Engineer: The target is a thioesterase domain-containing protein from Marinibacterium profundimaris, with this sequence: MPISKLAPPWMDIAPIQLPGREGRRTEPPESSLESAARAAATAIAADAERPFALFGHSLGGRLAARVAQILGNDAALWPNDADGAAEAGPAPDHLFISATTPTYRAAPISHLDDAAFTEAVRARFTGTPTAIFDTPGVWDIYRPTLRADLGLLETAPDFTGALPCPVTLIGGRQDATAPAARLSDWGPHATAGSTTCLLDVDHFALRSHAQAYLDLIGEALGPAAARKQGS

The starting nanobody, numbered sequentially along its chain, is: QVQLVETGGGSVQAGDSLTLSCAASERISDFLAVGWYRQVPGKEREPVAALIVKTGETNYADSVEGRFTISRDNAKNTMYLRMSSLKPEDTAVYYCAALRLGYLLEASLYWGQGTQVTVSS

Backbone model:
């Protein structure tokens, strides 16, 4: 079931595609979290209708946080707002960060050779179905994408500065990969206010429990206006 | 929720052919990979055949290479396992499986209920 069909009628879902992925596979992938965030912010500024919100899970959460900062701090990114006196006008109305922290603390593995990388992934990400590794040909397709995503997190500088809008932090009670207790690390950055919400899920439940995430988002935003999700 | 339903199992003689079908409740094109596993009582499920949806590439266990063929019909949301030159060693419960890569790092594996294949010598 596409997530757009699970959303309430007042909510528009707009997934963001990055270079080198999906329909943009012929384009070079972004080599850093910063360049990926700038590409996403540019796409949002070109197409976004207000009011809008951003949502990101895991890597997407770190990305969404940086995208929010760029949108809120760079008035020139918004061609119609370049001459305005309201420097903070383009910020999202709300940011949802799921299952991630402002600082990536795990030992880097994205540089390992394929065999060592596979072992490290199996050991670290125990929620991943073993069929990904054990079915011939499947891991070969998935491994480059996962390696690239981890590389973005591993090479990202620590998150600094303030988030320009209210934040909802979403954690999974069974998430061993990004423990919910670490969500408080966002506190110094969430200067426009934050709320922490917990779900009975592990790190890998975004698709299987999508309605729970959408219900949580809907409660935080309310039905008064159509909103968009990032990431 | 993804549902997979196998049909086509049964009893046959060594040397015979049999085709298993697996109907999916969602489009085959929405999965990363689809495939067939089998399980002999008292042993773990073992992979038999896999099809990588995007590329069309297929992979087979050594024991069935050249005898089994995995295929799909996207219009019918159905995948198939055509089994020829069957041997008593192919006797097992056969399961279809579908692997979905979720949003970002999420992945899920779905299973059918299984269908018995019995090959008499």
């Amino acid at each position: 079931m596409p997530i757009s069909k699970l959303a309430p009628p007042w909510m528009d879902i707009a997934p963001i595609q990055l270079p080198g992925r999906e329909g943009r596979r012929t384009e070079p992938p972004e080599s850093s979290l910063e360049s990926a965030a700038r590409a996403a912010a540019t796409a949002i500024a070109a197409d976004a209708e207000r009011p809008f919100a951003l949502f990101g899970h895991s890597l997407g959460g770190r990305l969404a946080a940086r995208v929010a900062q760029i949108l809120g701090n760079d008035a020139a990114l918004w061609p119609n707002d370049a001459d305005g006196a309201a420097e903070a006008g383009p910020a999202p109305d709300h940011l949802f960060i799921s299952a991630t922290t402002p600082t990536y603390r795990a030992a880097p593995i994205s540089h390992l050779d394929d065999a060592a990388f596979t072992e490290a992934v199996r050991a670290r990400f125990t929620g991943t179905p073993t069929a990904i590794f054990d079915t011939p040909g499947v891991w070969d397709i998935y491994r480059p994408t996962l390696r690239a995503d981890l590389g973005l997190l591993e090479t990202a500088p620590d998150f600094t500065g303030a988030l320009p809008c209210p934040v909802t932090l979403i954690g999974g009670r069974q998430d061993a990969t990004a423990p919910a207790a670490r969500l408080s690390d966002w506190g110094p950055h969430a200067t426009a206010g934050s709320t922490t919400c917990l779900l009975d899920v592990d790190h890998f439940a975004l698709r299987s429990h999508a309605q729970a995430y959408l219900d949580l988002i809907g409660e935080a935003l309310g039905p008064a206006a159509a909103r968009k999700q990032g990431s | 929720q993804v549902q997979l339903v196998e049909t086509g199992g049964g009893s046959v003689q060594a040397g015979d052919s049999l085709t298993l079908s697996c109907a999916a409740s969602e489009r085959i094109s929405d999965f990363l990979a689809v495939g067939w596993y089998r399980q002999v009582p008292g042993k773990e499920r073992e992979p038999v055949a896999a099809l990588i949806v995007k590329t069309g590439e297929t992979n087979y266990a050594d024991s069935v290479e050249g005898r089994f063929t995995i295929s799909r019909d996207n219009a019918k949301n159905t995948m198939y396992l055509r089994m020829s030159s069957l041997k008593p060693e192919d006797t097992a419960v056969y399961y279809c499986a579908a692997l979905r890569l979720g949003y970002l790092l999420e992945a899920s594996l779905y299973w059918g209920q299984g269908t018995q294949v019995t090959v008499s010598s």

Analyst: All structures and effects here are computed predictions, and none has been confirmed by experiment.

Engineer: Does L109F, in the nanobody's CDR3, impair binding?

Analyst: Yes, predicted binding is impaired. Leucine rests against the target's P129 and A131, whereas phenylalanine yields no reliable pose. The ring may be too bulky there. The starting design remains the reference, the best so far, on which each candidate is built.

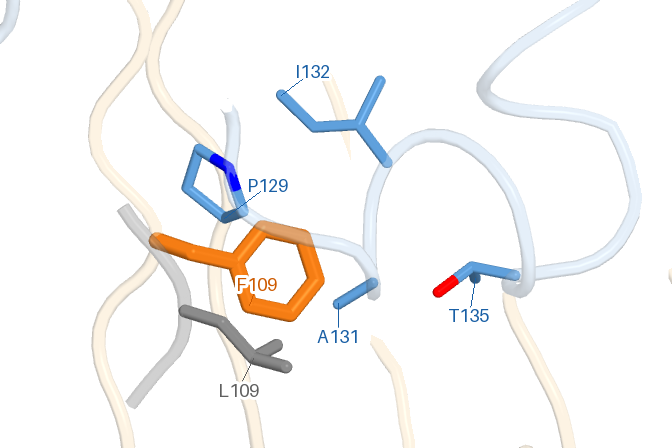
L109F near target P129, A131, I132 and T135, with the old side chain gray, the new one orange and target residues blue. The close-ups each come from a single predicted structure, whose polar contacts are dashed; the text follows the consensus of the predictions, so the two can differ.

Engineer: What do L32F in CDR1 and R100D in CDR3 together do to binding?

Analyst: They strengthen predicted binding, and this candidate becomes the reference. L32 only grazes the target's V138 and I141, while phenylalanine packs against both and Y142. R100 has no stable partner, while aspartate forms a salt bridge with target R207. The nanobody's G102 also gains a backbone hydrogen bond to Y142. Either substitution could account for the improvement.

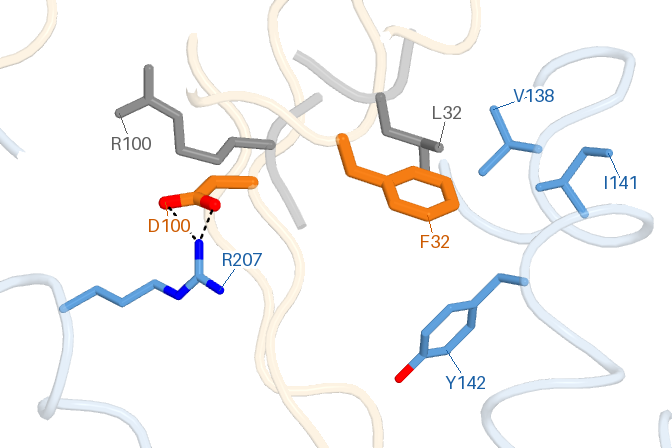
L32F and R100D with target V138, I141, Y142 and R207.

Engineer: With I52F in CDR2, does the nanobody become less sticky?

Analyst: Yes, it is modelled as less sticky, so isoleucine stays. I52 lies against V138 and I141 on a target helix, and the ring keeps only I141. CDR3 also loses contacts, including the G102 hydrogen bond, suggesting that the larger residue shifts how the nanobody sits.

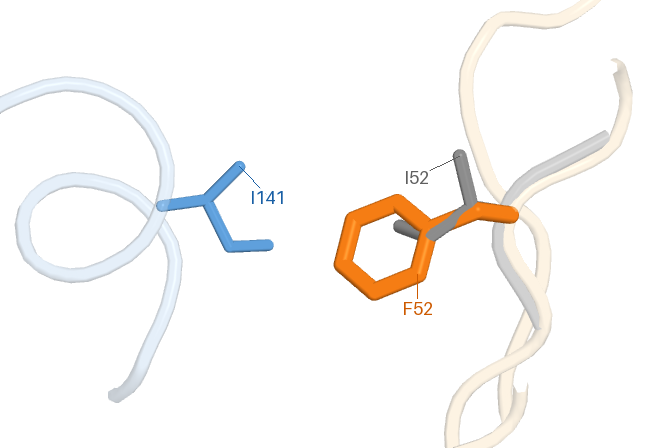
I52F beside target I141, with the old binder laid onto the new pose.

Engineer: Does I52F combined with Y103F in CDR3 impair binding?

Analyst: Yes, binding is predicted to suffer, and neither is kept. In the reference, Y103 touches target R21 and D149, polar neighbors that could suit its hydroxyl. The candidate has no dependable pose, but since I52F is unfavorable alone, the cost of removing that hydroxyl is unknown.

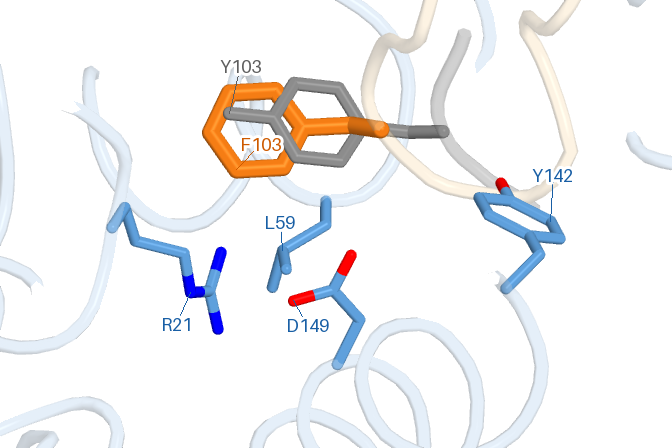
Y103F with target R21, L59, Y142 and D149.

Engineer: What does R27K in CDR1 do to binding?

Analyst: Nothing notable; computed binding holds steady and the reference is unchanged. Arginine sits near the like-charged target K5, while lysine, still positive, has no consistent contact. This position seems to contribute little.

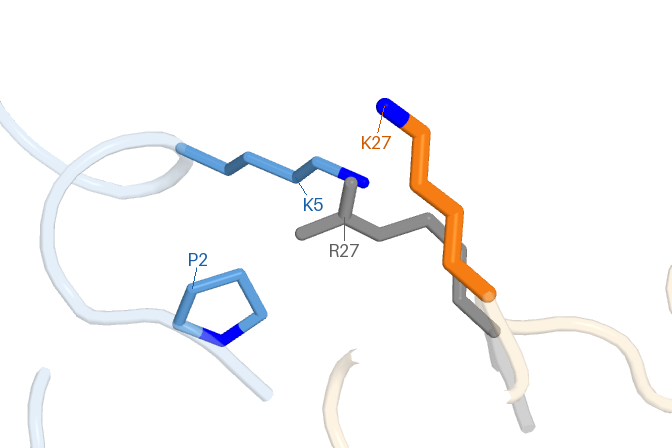
R27K near target P2 and K5.

Engineer: Is the nanobody less sticky with E106V in CDR3?

Analyst: No, it is predicted to be stickier, making this the new reference. Glutamate hydrogen-bonds to target H57, while valine nestles against F204, L206 and R207. Next door, the nanobody's A107 gains a backbone-to-backbone hydrogen bond with F204. A compact, nonpolar side chain probably lets the two loops lie closely together.

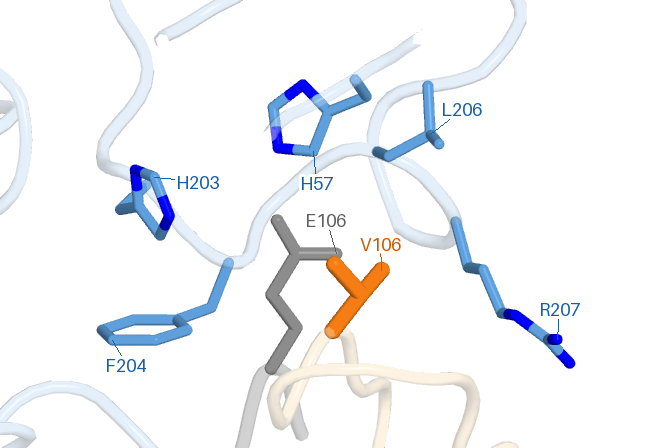
E106V with target H57, H203, F204, L206 and R207.

Engineer: Does S108W in CDR3 impair binding?

Analyst: Yes, severely in the prediction, so serine stays. It touches target S208, and with tryptophan no credible pose emerges. There may be too little room for so large a side chain.

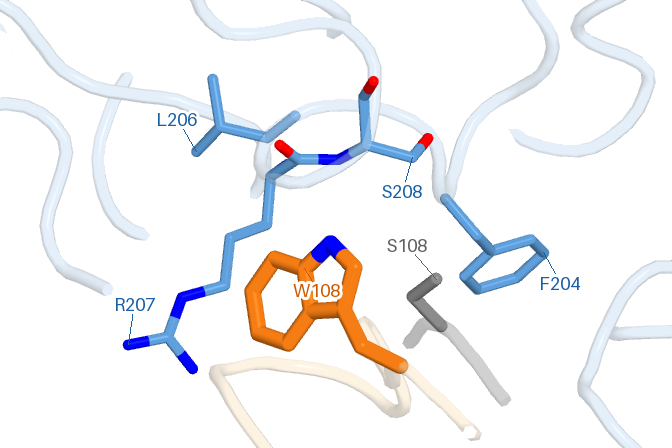
S108W with target F204, L206, R207 and S208.

Engineer: What does G102L in CDR3 do to binding?

Analyst: It greatly weakens predicted binding and is dropped. Leucine preserves glycine's backbone hydrogen bond to target Y142 and adds contact with R207. Despite some gains elsewhere, the nanobody's V106 loses L206 and R207, and its F32 loses I141. The added side chain appears to displace useful packing.

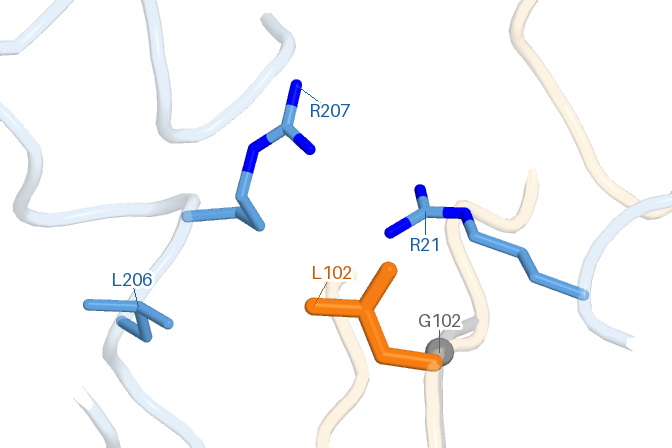
G102L with target R21, L206 and R207.

Engineer: Does L99F in CDR3 make the nanobody less sticky?

Analyst: Yes, it is expected to be less sticky, so leucine stays. L99 contacts target I132 and V138, and phenylalanine trades V138 for A131 and T135. The nanobody's L104 switches its backbone hydrogen bond from Y142 to D149, and its A107 leaves P129. The ring seems to nudge CDR3 into a poorer fit.

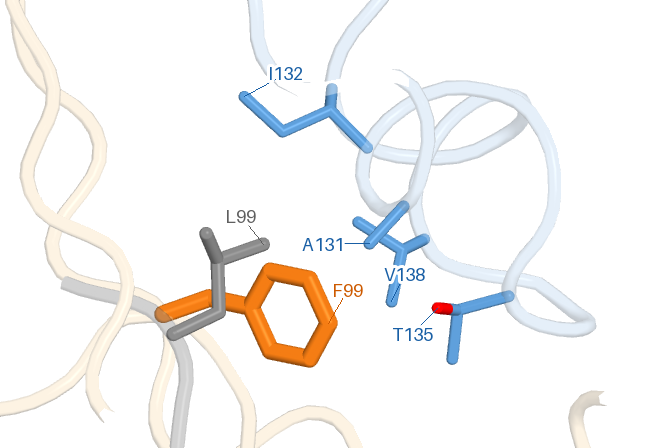
L99F with target A131, I132, T135 and V138.

Engineer: Does I52Y impair binding?

Analyst: Yes, predicted binding falls sharply, and the reference stands. Isoleucine's fit against target V138 and I141 gives way to a complex that cannot be placed with confidence. Together with I52F, this suggests that aromatic rings suit the spot poorly.

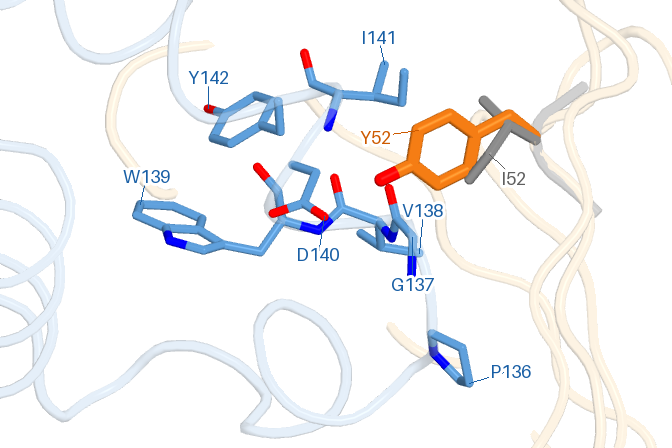
I52Y laid onto the earlier design's pose, beside target P136 through Y142.

Engineer: What does L104M in CDR3 do to binding?

Analyst: It strengthens modelled binding and joins the reference. Both residues touch target S58, L59 and L150 and hydrogen-bond to Y142 through the backbone. Methionine exchanges contact with the charged D149 for the nonpolar L153, plausibly because its flexible, unbranched chain reaches further into this hydrophobic pocket.

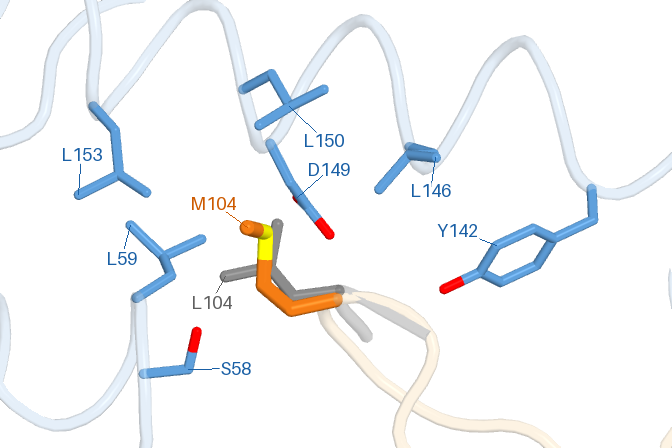
L104M with target S58, L59, Y142, L146, D149, L150 and L153.

Engineer: With D100I, does the nanobody become less sticky?

Analyst: Yes, less sticky by prediction, so aspartate is retained. Isoleucine still touches target R207 but cannot form the salt bridge. The nanobody's E26 also loses its salt bridge to K5, and its V106 loses F204. Negative charge at position 100 appears to matter beyond simple contact.

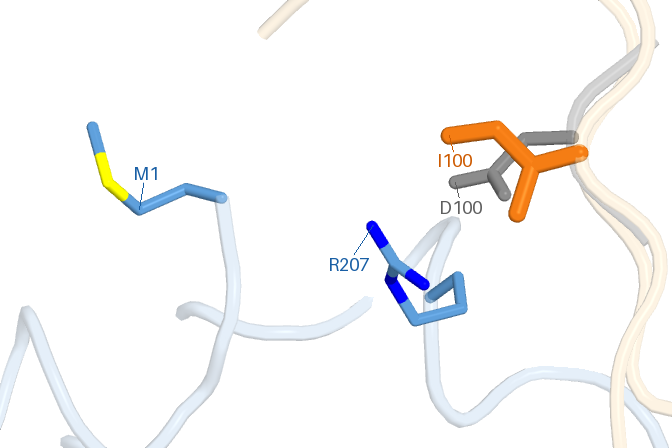
D100I with target M1 and R207.

Engineer: Does S108P impair binding?

Analyst: Yes, the predicted loss is large, and it is discarded. Serine's contact with target S208 is replaced by no trustworthy pose. Proline is small, so bulk is unlikely to be the whole story at this position. Its restricted backbone and missing amide hydrogen may distort the loop.

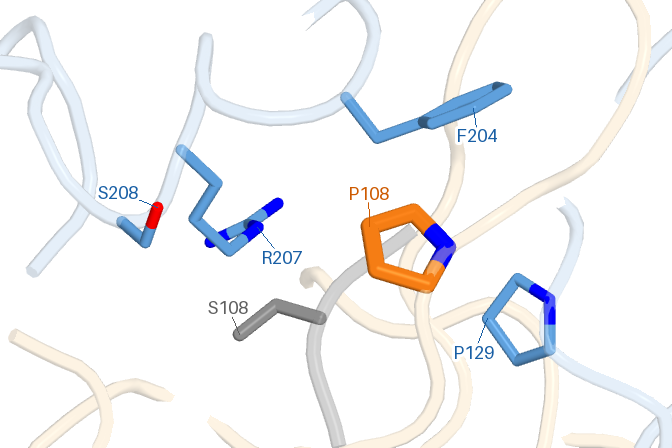
S108P with target P129, F204, R207 and S208.

Engineer: What does A107N in CDR3 do to binding?

Analyst: It strengthens computed binding, giving a new reference. Asparagine keeps alanine's contact with target P129 and the backbone bond to F204, and also reaches I132. Its amide shows no new hydrogen bond, so fuller packing may be the benefit. Elsewhere, the nanobody's E26 loses its salt bridge to K5, while its K54 is no longer near the like-charged R25.

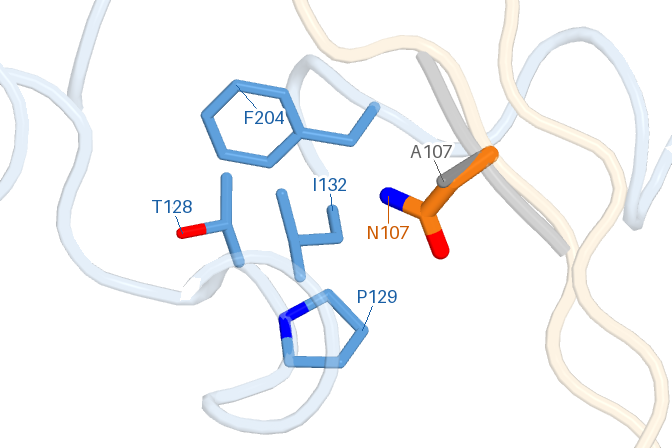
A107N with target T128, P129, I132 and F204.

Engineer: Is the nanobody less sticky with I52F and V106E together?

Analyst: Yes, far less sticky in the prediction, and neither is adopted. F52 keeps target V138 and I141 this time and adds G137. E106 keeps valine's partners and hydrogen-bonds to the L206 backbone. However, the nanobody's N107 loses its backbone bond to F204, and its L105 loses T128 and I132. Those losses may outweigh the gains, though the two substitutions' shares cannot be separated.

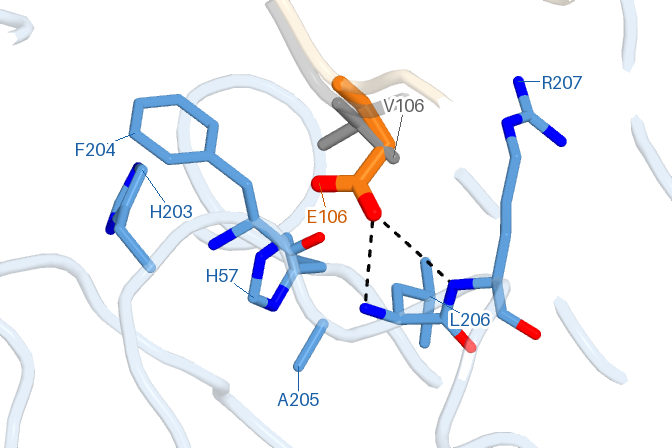
V106E with target H57, H203, F204, A205, L206 and R207.

Engineer: Does M104L impair binding?

Analyst: Yes, predicted binding weakens, so methionine remains. Here methionine reaches target F125 and L153, and leucine gives up both while returning to D149. The backbone bond to Y142 survives, which again points to side-chain fit as the difference.

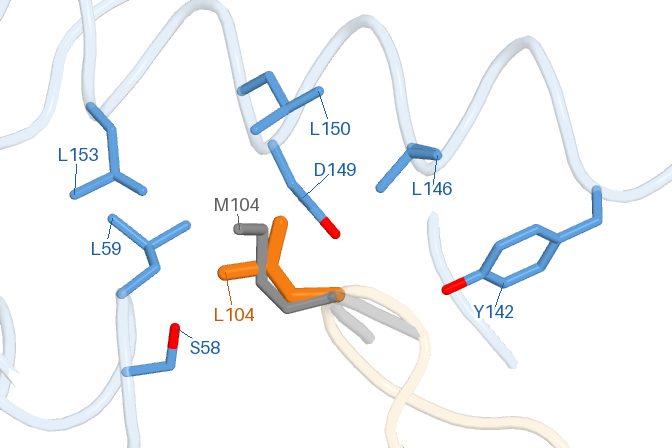
M104L with target S58, L59, Y142, L146, D149, L150 and L153.

Engineer: What does S108Y do to binding?

Analyst: It weakens predicted binding drastically and is not kept. Serine now sits against target R207 and S208, while tyrosine leaves the pose unresolved. Alongside tryptophan and proline, it suggests a site that tolerates neither bulk nor a constrained backbone.

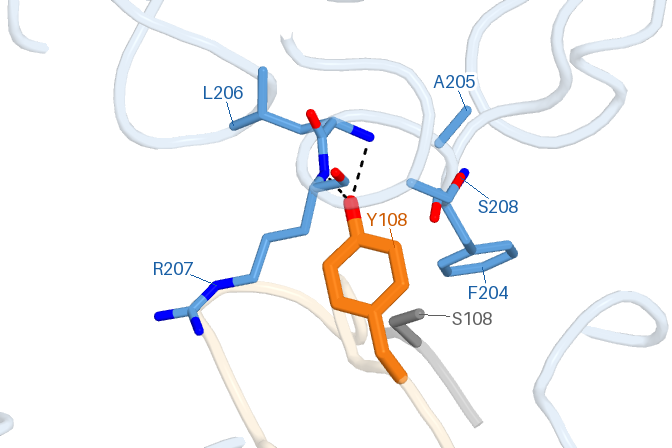
S108Y with target F204, A205, L206, R207 and S208.

Engineer: Which design comes out best overall?

Analyst: The one carrying L32F, R100D, L104M, E106V and A107N. It has a confidently modelled interface and is predicted to bind far better than the start. Its sequence is: QVQLVETGGGSVQAGDSLTLSCAASERISDFFAVGWYRQVPGKEREPVAALIVKTGETNYADSVEGRFTISRDNAKNTMYLRMSSLKPEDTAVYYCAALDLGYMLVNSLYWGQGTQVTVSS

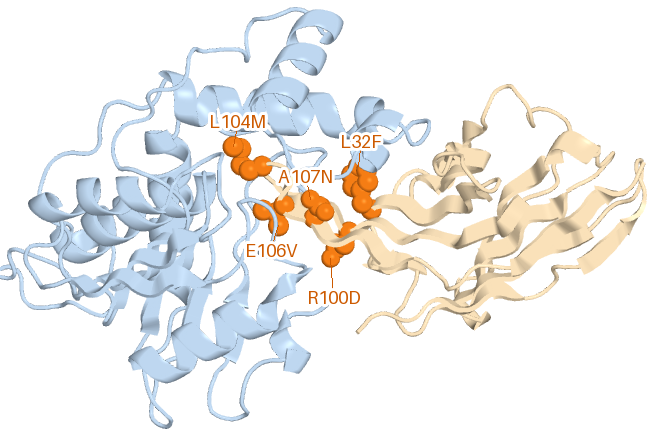
The final complex, with the target pale blue, the binder pale orange and side chains that differ from the start as orange spheres.

Engineer: What does this target want from a binder?

Analyst: The predictions favor a largely hydrophobic interface carried by CDR3. They prefer flexible methionine at 104 in the pocket formed by target L59, F125, L150 and L153, and compact valine at 106 against F204, L206 and R207. Between them, L105, never varied, packs broadly across the target from F125 to F204. Aspartate at 100 pairs with R207, and asparagine at 107 fills space by P129 and I132. Backbone hydrogen bonds link the nanobody's 102, 104 and 105 to target Y142, and its 107 to F204.

Outside CDR3, I52 and F32 cover target V138 and I141, although F32's benefit is never isolated, and framework Y37 hydrogen-bonds to T135.

The predictions also favor keeping glycine at 102, serine at 108 and leucine at 99 and 109. They argue against aromatic rings at 52, 99, 108 and 109, proline at 108, leucine at 102, glutamate at 106 and losing the negative charge at 100.